The binder covers a patch of loops, short strands and helices on the Arf-GAP domain of UBA domain-containing protein 3 from Schizosaccharomyces pombe.

Target sequence: ETAIRELVQSVSGNNLCADCSTRGVQWASWNLGIFLCLRCATIHRKLGTHVSKVKSISLDEWSNDQIEKMKHWGNINANRYWNPNPLSHPLPTNALSDEHVMEKYIRDKYERKLFLDENHSTN

Starting antibody Fv: VH: QVQLVQSGAEVKKPGASVKVSCKASGYTFTDYIINWMRQAPGQGLEWMGWIDPELGKLTYADKFQGRVTFTLDTSISTAYMELSRLRSDDTAVYYCARDLNPEIPGIPAYWGQGTLVTVSS VL: DVVMTQSPLSLPVTLGQPASISCRSSQSLLVFEKLNLLHWYLQKPGQSPQLLIYLASKRFSGVPDRFSGSGSGTDFTLKISRVEAEDVGVYYCMQNLHHPPTFGQGTKLEIK

Computed backbone of the complex, before any changes:
Amino acid sequence: ETAIRELVQSVSGNNLCADCSTRGVQWASWNLGIFLCLRCATIHRKLGTHVSKVKSISLDEWSNDQIEKMKHWGNINANRYWNPNPLSHPLPTNALSDEHVMEKYIRDKYERKLFLDENHSTN
Amino acid sequence: QVQLVQSGAEVKKPGASVKVSCKASGYTFTDYIINWMRQAPGQGLEWMGWIDPELGKLTYADKFQGRVTFTLDTSISTAYMELSRLRSDDTAVYYCARDLNPEIPGIPAYWGQGTLVTVSS
Amino acid sequence: DVVMTQSPLSLPVTLGQPASISCRSSQSLLVFEKLNLLHWYLQKPGQSPQLLIYLASKRFSGVPDRFSGSGSGTDFTLKISRVEAEDVGVYYCMQNLHHPPTFGQGTKLEIK
Repeated sequence: ETAIRELVQSVSGNNLCADCSTRGVQWASWNLGIFLCLRCATIHRKLGTHVSKVKSISLDEWSNDQIEKMKHWGNINANRYWNPNPLSHPLPTNALSDEHVMEKYIRDKYERKLFLDENHSTN
Repeated sequence: QVQLVQSGAEVKKPGASVKVSCKASGYTFTDYIINWMRQAPGQGLEWMGWIDPELGKLTYADKFQGRVTFTLDTSISTAYMELSRLRSDDTAVYYCARDLNPEIPGIPAYWGQGTLVTVSS
Repeated sequence: DVVMTQSPLSLPVTLGQPASISCRSSQSLLVFEKLNLLHWYLQKPGQSPQLLIYLASKRFSGVPDRFSGSGSGTDFTLKISRVEAEDVGVYYCMQNLHHPPTFGQGTKLEIK
């Protein structure tokens, strides 16, 4: 809990949602190694645990393995892998106001893996 | 301690625009989201949108999209809301409000005193 | 838009007696089986709204403990254990899970 909260506060990029760049990151996908706002976290929950395993930073218990996964990735490194060419796949301008647009973007990114660079290995 | 002070009451004709200011004090202005709400006379509260002073990101409620503009002057810790093409049903008290904390956005906690905007022909 | 329906709309109460206000949401406000994005405000006569309760049950700083919130999903209740003269005003529930955030129509509490 305390270790995870410190990662949000002290590591660059972790204080903004990995998917929509808004503040208020109270949630995380511990298998993807990313920190999320509430809204994007609810969408990740819909993807299913085979894609994204969501936990609350403050309300859930964290194992050492999960903490180490978050330390290894973080939002910047994870986005370098999942969306390496962000100008090719920008967040739609209405995503913050239209939940269906945001859901499609998140599914394209992690479920359908449409943003991956075919010629690059993971970072 | 936290204080939001809004500009004074305004009377406008239909078709005009109004710009309401909201000056913040008692905290670091860029750390918290500013919400805008309004309340027509004898009616309930209506959310208009929010703006993040650090990031410049904003969201408008759909019904105001195209008519409302949120701006900032961070050098004087002030947020602005401009509503254009005013109609008589835009007569309301307009409020700014700072979020409770940056970790749970969207909970207006510290409200300005309100600005009455009257639109009459 | 999510409709927030309050009852009663007018609530006359005798000083020192309890009061209860209901708020119903047209869609569930519960996420992750435990977090309800429902908040309560009081607007005293001639004043701006003030936050009372957030996340269904948490009291905002400075709010007396005679105020309590409960409920989950679509049905929520604000209770005042002993109404005082300073509690007069209009109470609003508000949700911020679904865009756009929406308020209930208000409940006017008056002393009889």

HC and LC mark the binder's heavy and light chains, each numbered sequentially. All structures and binding effects here are computed rather than measured. Each mutant is built on and compared with the working design, the best so far.

HC Pro102 makes a backbone hydrogen bond with target Gly24. Is HC Pro102→Glu better, worse or the same for binding?

About the same, by prediction. Glu keeps that bond and adds a salt bridge to target Arg23. That arginine already pairs with two binder carboxylates, so a third may add little.

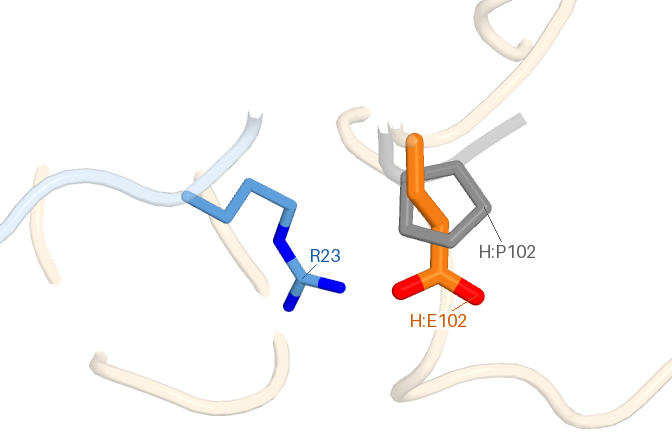
HC Pro102→Glu beside target Arg23, with the old side chain gray, the new one orange and the target blue. Dashes in these pictures mark polar contacts in a single prediction; a bond that most other predictions lack is treated as absent in the text.

HC Asp52 forms a salt bridge with target Arg23, HC Glu103 hydrogen-bonds to target Gln26, and LC Val31 rests on target Thr42. Does HC Asp52→Tyr/HC Glu103→His/LC Val31→Met improve affinity?

No, predicted affinity drops, and no reliable pose emerges. Removing two acidic contacts could be responsible, but the substitutions cannot be judged separately.

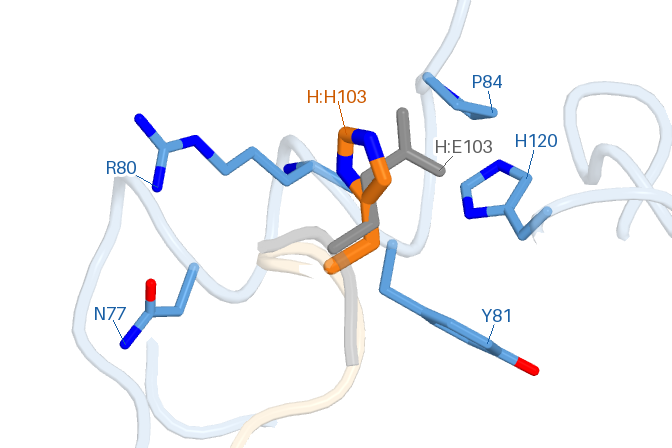
HC Glu103→His, with the old binder overlaid on the new pose, near target Asn77, Arg80 and Tyr81.

HC Ile33, Lys57 and Pro102 meet target Arg23, Ser21 and Gly24, respectively. Would HC Ile33→Glu/Lys57→Leu/Pro102→Glu outcompete the working design?

Plausibly not; they are modelled as evenly matched. HC Leu57 lies against target Thr22, while neither glutamate engages firmly. HC Trp50 gains contact with target Leu96 as HC Pro105 leaves target Gly24, so gains and losses may cancel.

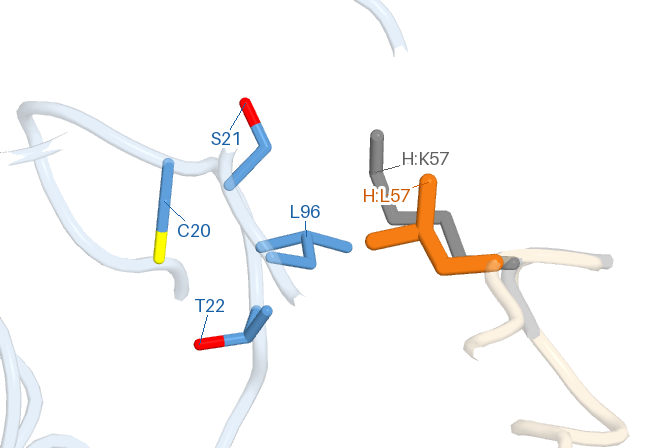
HC Lys57→Leu with target Ser21, Thr22 and Leu96.

HC Pro105 sits against target Gly24. Is HC Pro105→Trp better, worse or the same?

Better, as computed, and it becomes the working design. Trp hydrogen-bonds to the backbone of target Arg23 and leans on target Arg39. The indole offers a donor and a broad face that proline lacks, which may explain the gain.

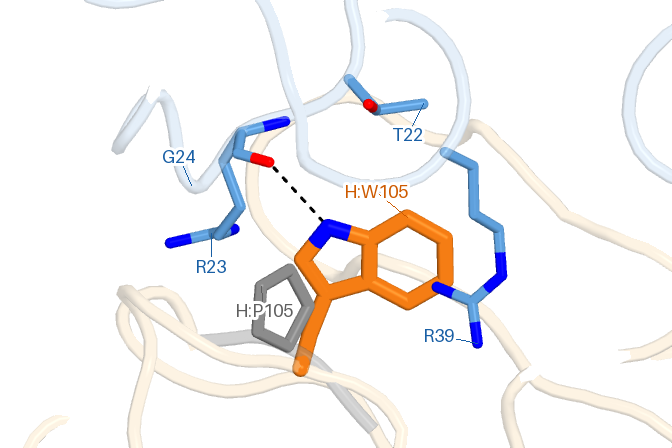
HC Pro105→Trp with target Arg23, Gly24 and Arg39.

HC Lys57, in CDR-H2, touches target Ser21. Can you tell whether HC Lys57→Met improves affinity?

No, predicted affinity falls sharply. Met keeps a long side chain but loses the charge; without a dependable pose, the contacts cannot explain the fall.

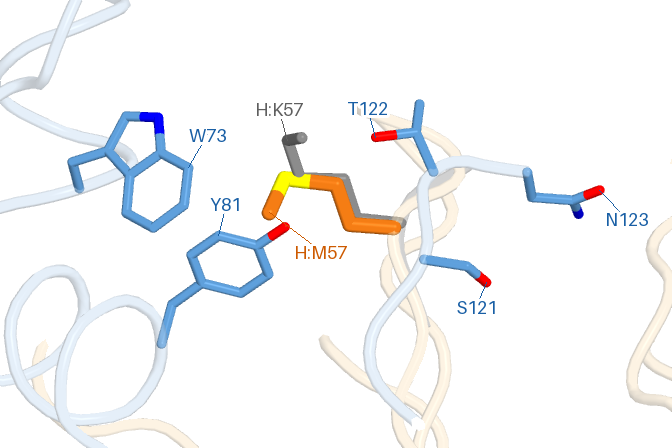
HC Lys57→Met, with the old binder overlaid on the new pose, near target Trp73, Tyr81 and Ser121.

HC Trp105 bonds to the target's Arg23 backbone and touches its Arg39. Would HC Trp105→Gln outcompete the working design?

Plausibly not; the predictions are about level. Gln keeps the hydrogen bond and settles against Arg23, suggesting that a smaller donor can stand in for the ring. Trp stays.

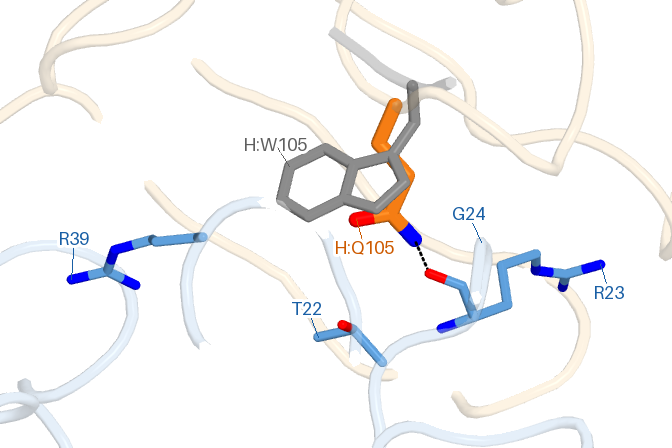
HC Trp105→Gln with target Arg23, Gly24 and Arg39.

HC Lys57 touches target Ser21, HC Ile104 has no lasting partner, and LC Val31 meets target Thr42. Is HC Lys57→Met/HC Ile104→Phe/LC Val31→Ala better, worse or the same?

Worse, by prediction, with an uncertain pose. Met57 may again be unfavorable in this setting, though the other substitutions could contribute.

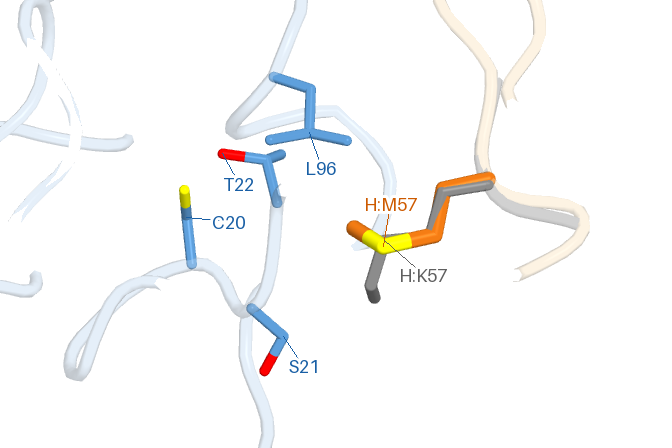
HC Lys57→Met with target Ser21, Thr22 and Leu96.

HC Asp52 and Trp105 both hold target Arg23, while HC Gly106 makes no stable contact. Does HC Asp52→Gly/Trp105→Ser/Gly106→Leu improve affinity?

No, computed affinity drops steeply, and the binder cannot be placed with confidence. Stripping two partners from Arg23 is a possible cause, as is straining CDR-H3 by replacing its glycine.

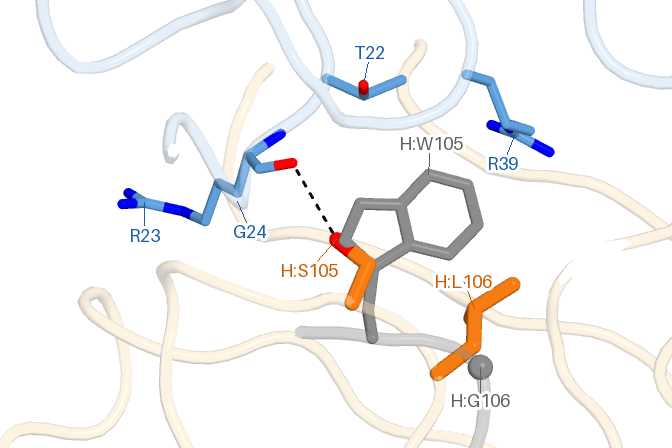
HC Trp105→Ser/Gly106→Leu with target Arg23, Gly24 and Arg39.

LC Phe60, in CDR-L2, has no regular contact with the target. Would LC Phe60→Ala outcompete the working design?

Plausibly not; they look evenly matched in the model. Ala is also out of contact, which probably explains the tolerance. Elsewhere, HC Glu103 gains a salt bridge to target Arg5 and HC Trp105 loses its hydrogen bond.

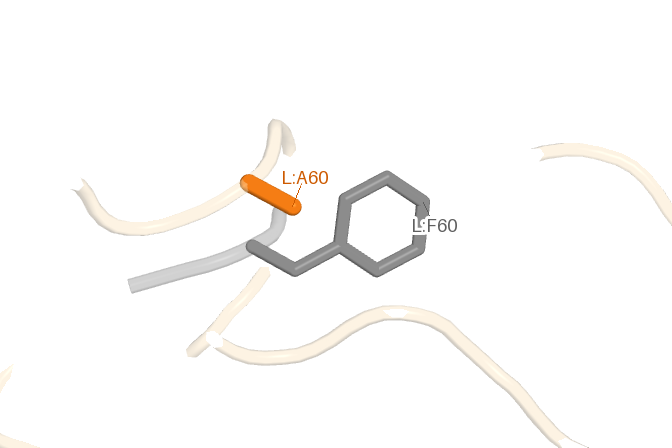
LC Phe60→Ala, with no target residue near enough to draw.

HC Lys57 touches target Ser21, HC Leu58 grazes target Leu96, and HC Trp105 spans target Arg23 and Arg39. Is HC Lys57→Arg/Leu58→Gln/Trp105→Gln better, worse or the same?

Predicted binding is about the same. HC Arg57 hydrogen-bonds to the target backbone at Cys20 and Ser21 and reaches Leu96. HC Gln105 keeps the bond to Arg23, but HC Asp31 loses its own and HC Gln58 has no steady partner, perhaps offsetting the gains.

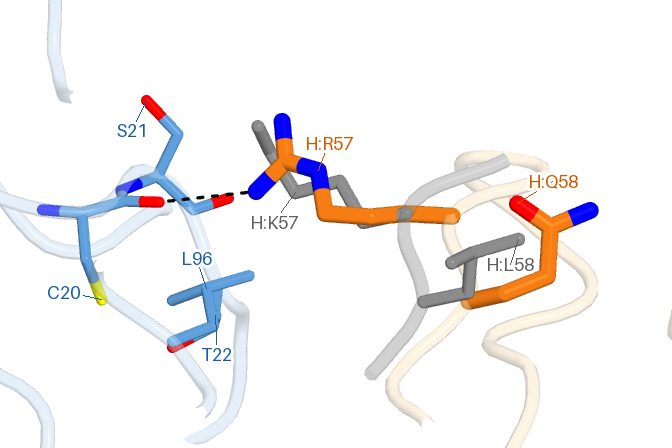
HC Lys57→Arg/Leu58→Gln with target Cys20, Ser21 and Leu96.

LC Asn96, in CDR-L3, hydrogen-bonds through its backbone to target Arg39. Does LC Asn96→Asp improve affinity?

No, modelled affinity drops, and no clear pose shows why. An acid near arginine looks attractive, but a backbone contact does not mean the side chain can form a salt bridge.

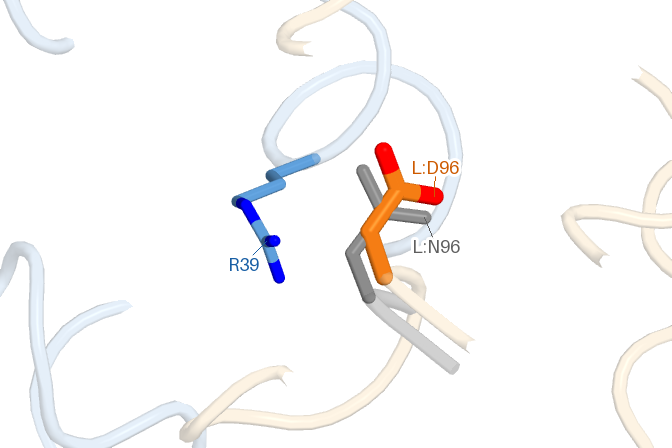
LC Asn96→Asp with target Arg39.

HC Lys57 meets target Ser21, HC Ile104 lacks a steady contact, and HC Trp105 engages target Arg23 and Arg39. Would HC Lys57→Met/Ile104→Phe/Trp105→Pro outcompete the working design?

Yes, it is predicted to, and all three substitutions are carried forward. Met rests on target Ser21, Phe reaches target Gln26, and the restored Pro returns to target Gly24, although LC Phe32 loses target Leu38. Both mutants pairing Met57 with Trp105 fare poorly, so the value of Met may depend on the shape of CDR-H3. No single substitution can take the credit.

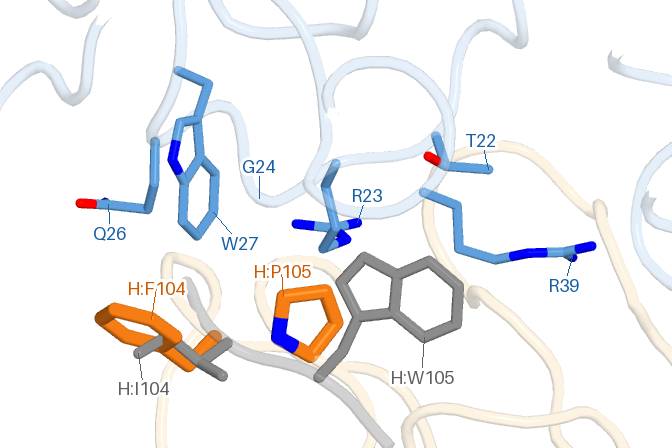
HC Ile104→Phe/Trp105→Pro with target Arg23, Gly24 and Gln26.

HC Asp31 holds target Arg23 through its backbone, HC Glu54 holds it by a salt bridge, and HC Pro102 bonds to target Gly24. Is HC Asp31→Gln/Glu54→Asp/Pro102→Asp better, worse or the same?

Worse, as computed. Both backbone bonds survive, but HC Asp54 only brushes Arg23, probably because it is one carbon shorter. Target Gln26 also loses its hydrogen bond with HC Glu103 and its contact with HC Phe104, so the cost may be shared.

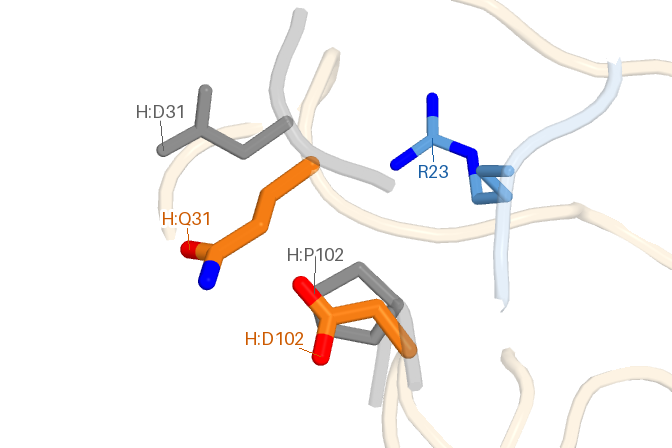
HC Asp31→Gln/Pro102→Asp with target Arg23.

HC Asn101, in CDR-H3, makes no lasting contact with the target. Does HC Asn101→Asp improve affinity?

Yes, predicted affinity improves, and Asp joins the working design. It has no steady contact either, so it may act through loop shape or overall charge. HC Glu103 gains a backbone hydrogen bond to target Gln26 as HC Phe104 eases away, while HC Met57 and Pro105 pick up target Thr22 and Arg23, respectively.

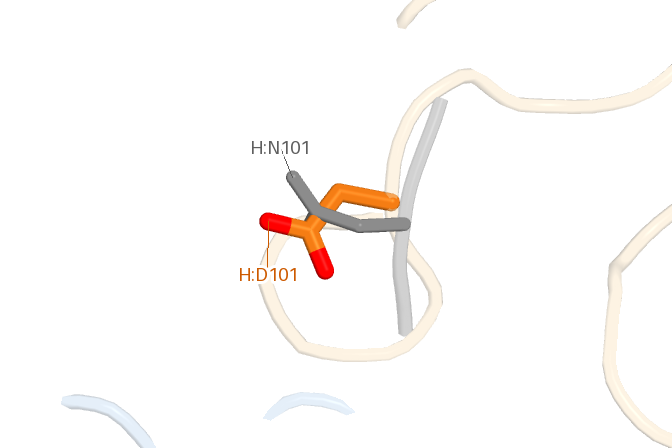
HC Asn101→Asp, with no target residue near enough to draw.

HC Met57 covers target Ser21, Thr22 and Leu96, HC Phe104 skims target Gln26 and Leu38, and HC Pro105 lies on target Arg23 and Gly24. Would HC Met57→Gln/Phe104→Ile/Pro105→Leu outcompete the working design?

No, it is expected to lose. Gln bonds to the Ser21 backbone and touches Thr22 but misses Leu96, Ile finds no partner, and Leu keeps only Arg23. HC Ile33 also leaves Arg23, and HC Glu103 loses its backbone bond. One new hydrogen bond seemingly cannot repay the looser fit.

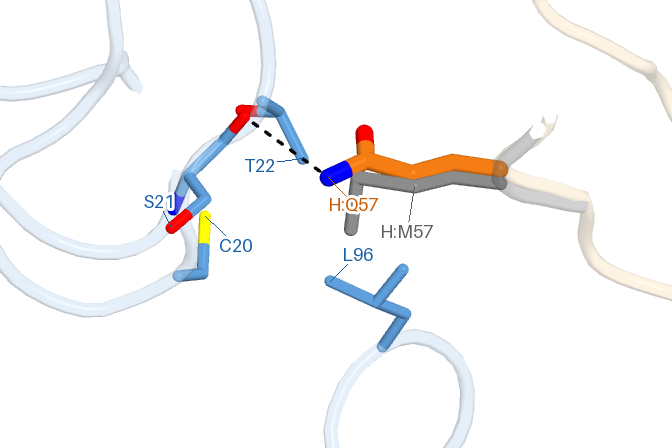
HC Met57→Gln with target Ser21, Thr22 and Leu96.

The best design overall carries HC Lys57→Met/Asn101→Asp/Ile104→Phe. It is predicted to bind far better than the start, with moderate confidence in its modelled interface.

Final sequence: VH: QVQLVQSGAEVKKPGASVKVSCKASGYTFTDYIINWMRQAPGQGLEWMGWIDPELGMLTYADKFQGRVTFTLDTSISTAYMELSRLRSDDTAVYYCARDLDPEFPGIPAYWGQGTLVTVSS VL: DVVMTQSPLSLPVTLGQPASISCRSSQSLLVFEKLNLLHWYLQKPGQSPQLLIYLASKRFSGVPDRFSGSGSGTDFTLKISRVEAEDVGVYYCMQNLHHPPTFGQGTKLEIK

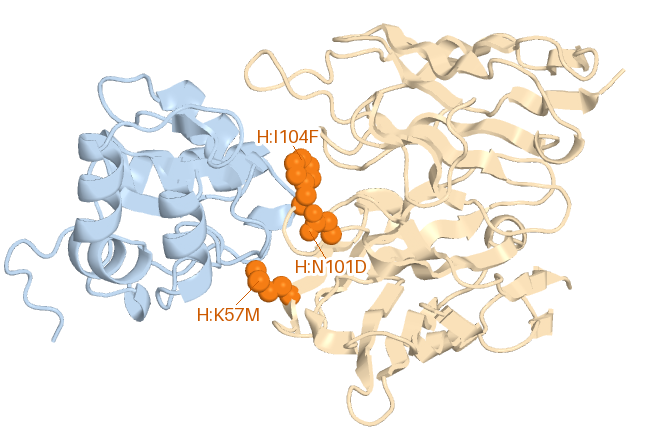
The final complex, with the target pale blue, the binder pale orange and HC Met57, Asp101 and Phe104 as orange spheres.

The predictions favor a binder that surrounds target Arg23 with acids at HC 52 and 54, backbone hydrogen bonds from HC 30 and 31, and nonpolar contact from HC Ile33 and Pro105. HC Glu103 supplies hydrogen bonds to target Gln26. In CDR-L1, aromatic LC Phe32 lies against target Trp27, Ala41 and Val54, while LC Glu33 and Lys34 pair with target Arg45 and Asp60, though these three binder positions are untested.

The favored additions are HC Met57 and Phe104 together, with Pro105 in place, and an acid at HC 101. The predictions argue against pairing HC Met57 with Trp105, against Asp at LC 96 and, from combined substitutions only, against replacing HC Asp52 or shortening HC Glu54. An extra salt bridge or hydrogen bond does not by itself ensure better computed binding.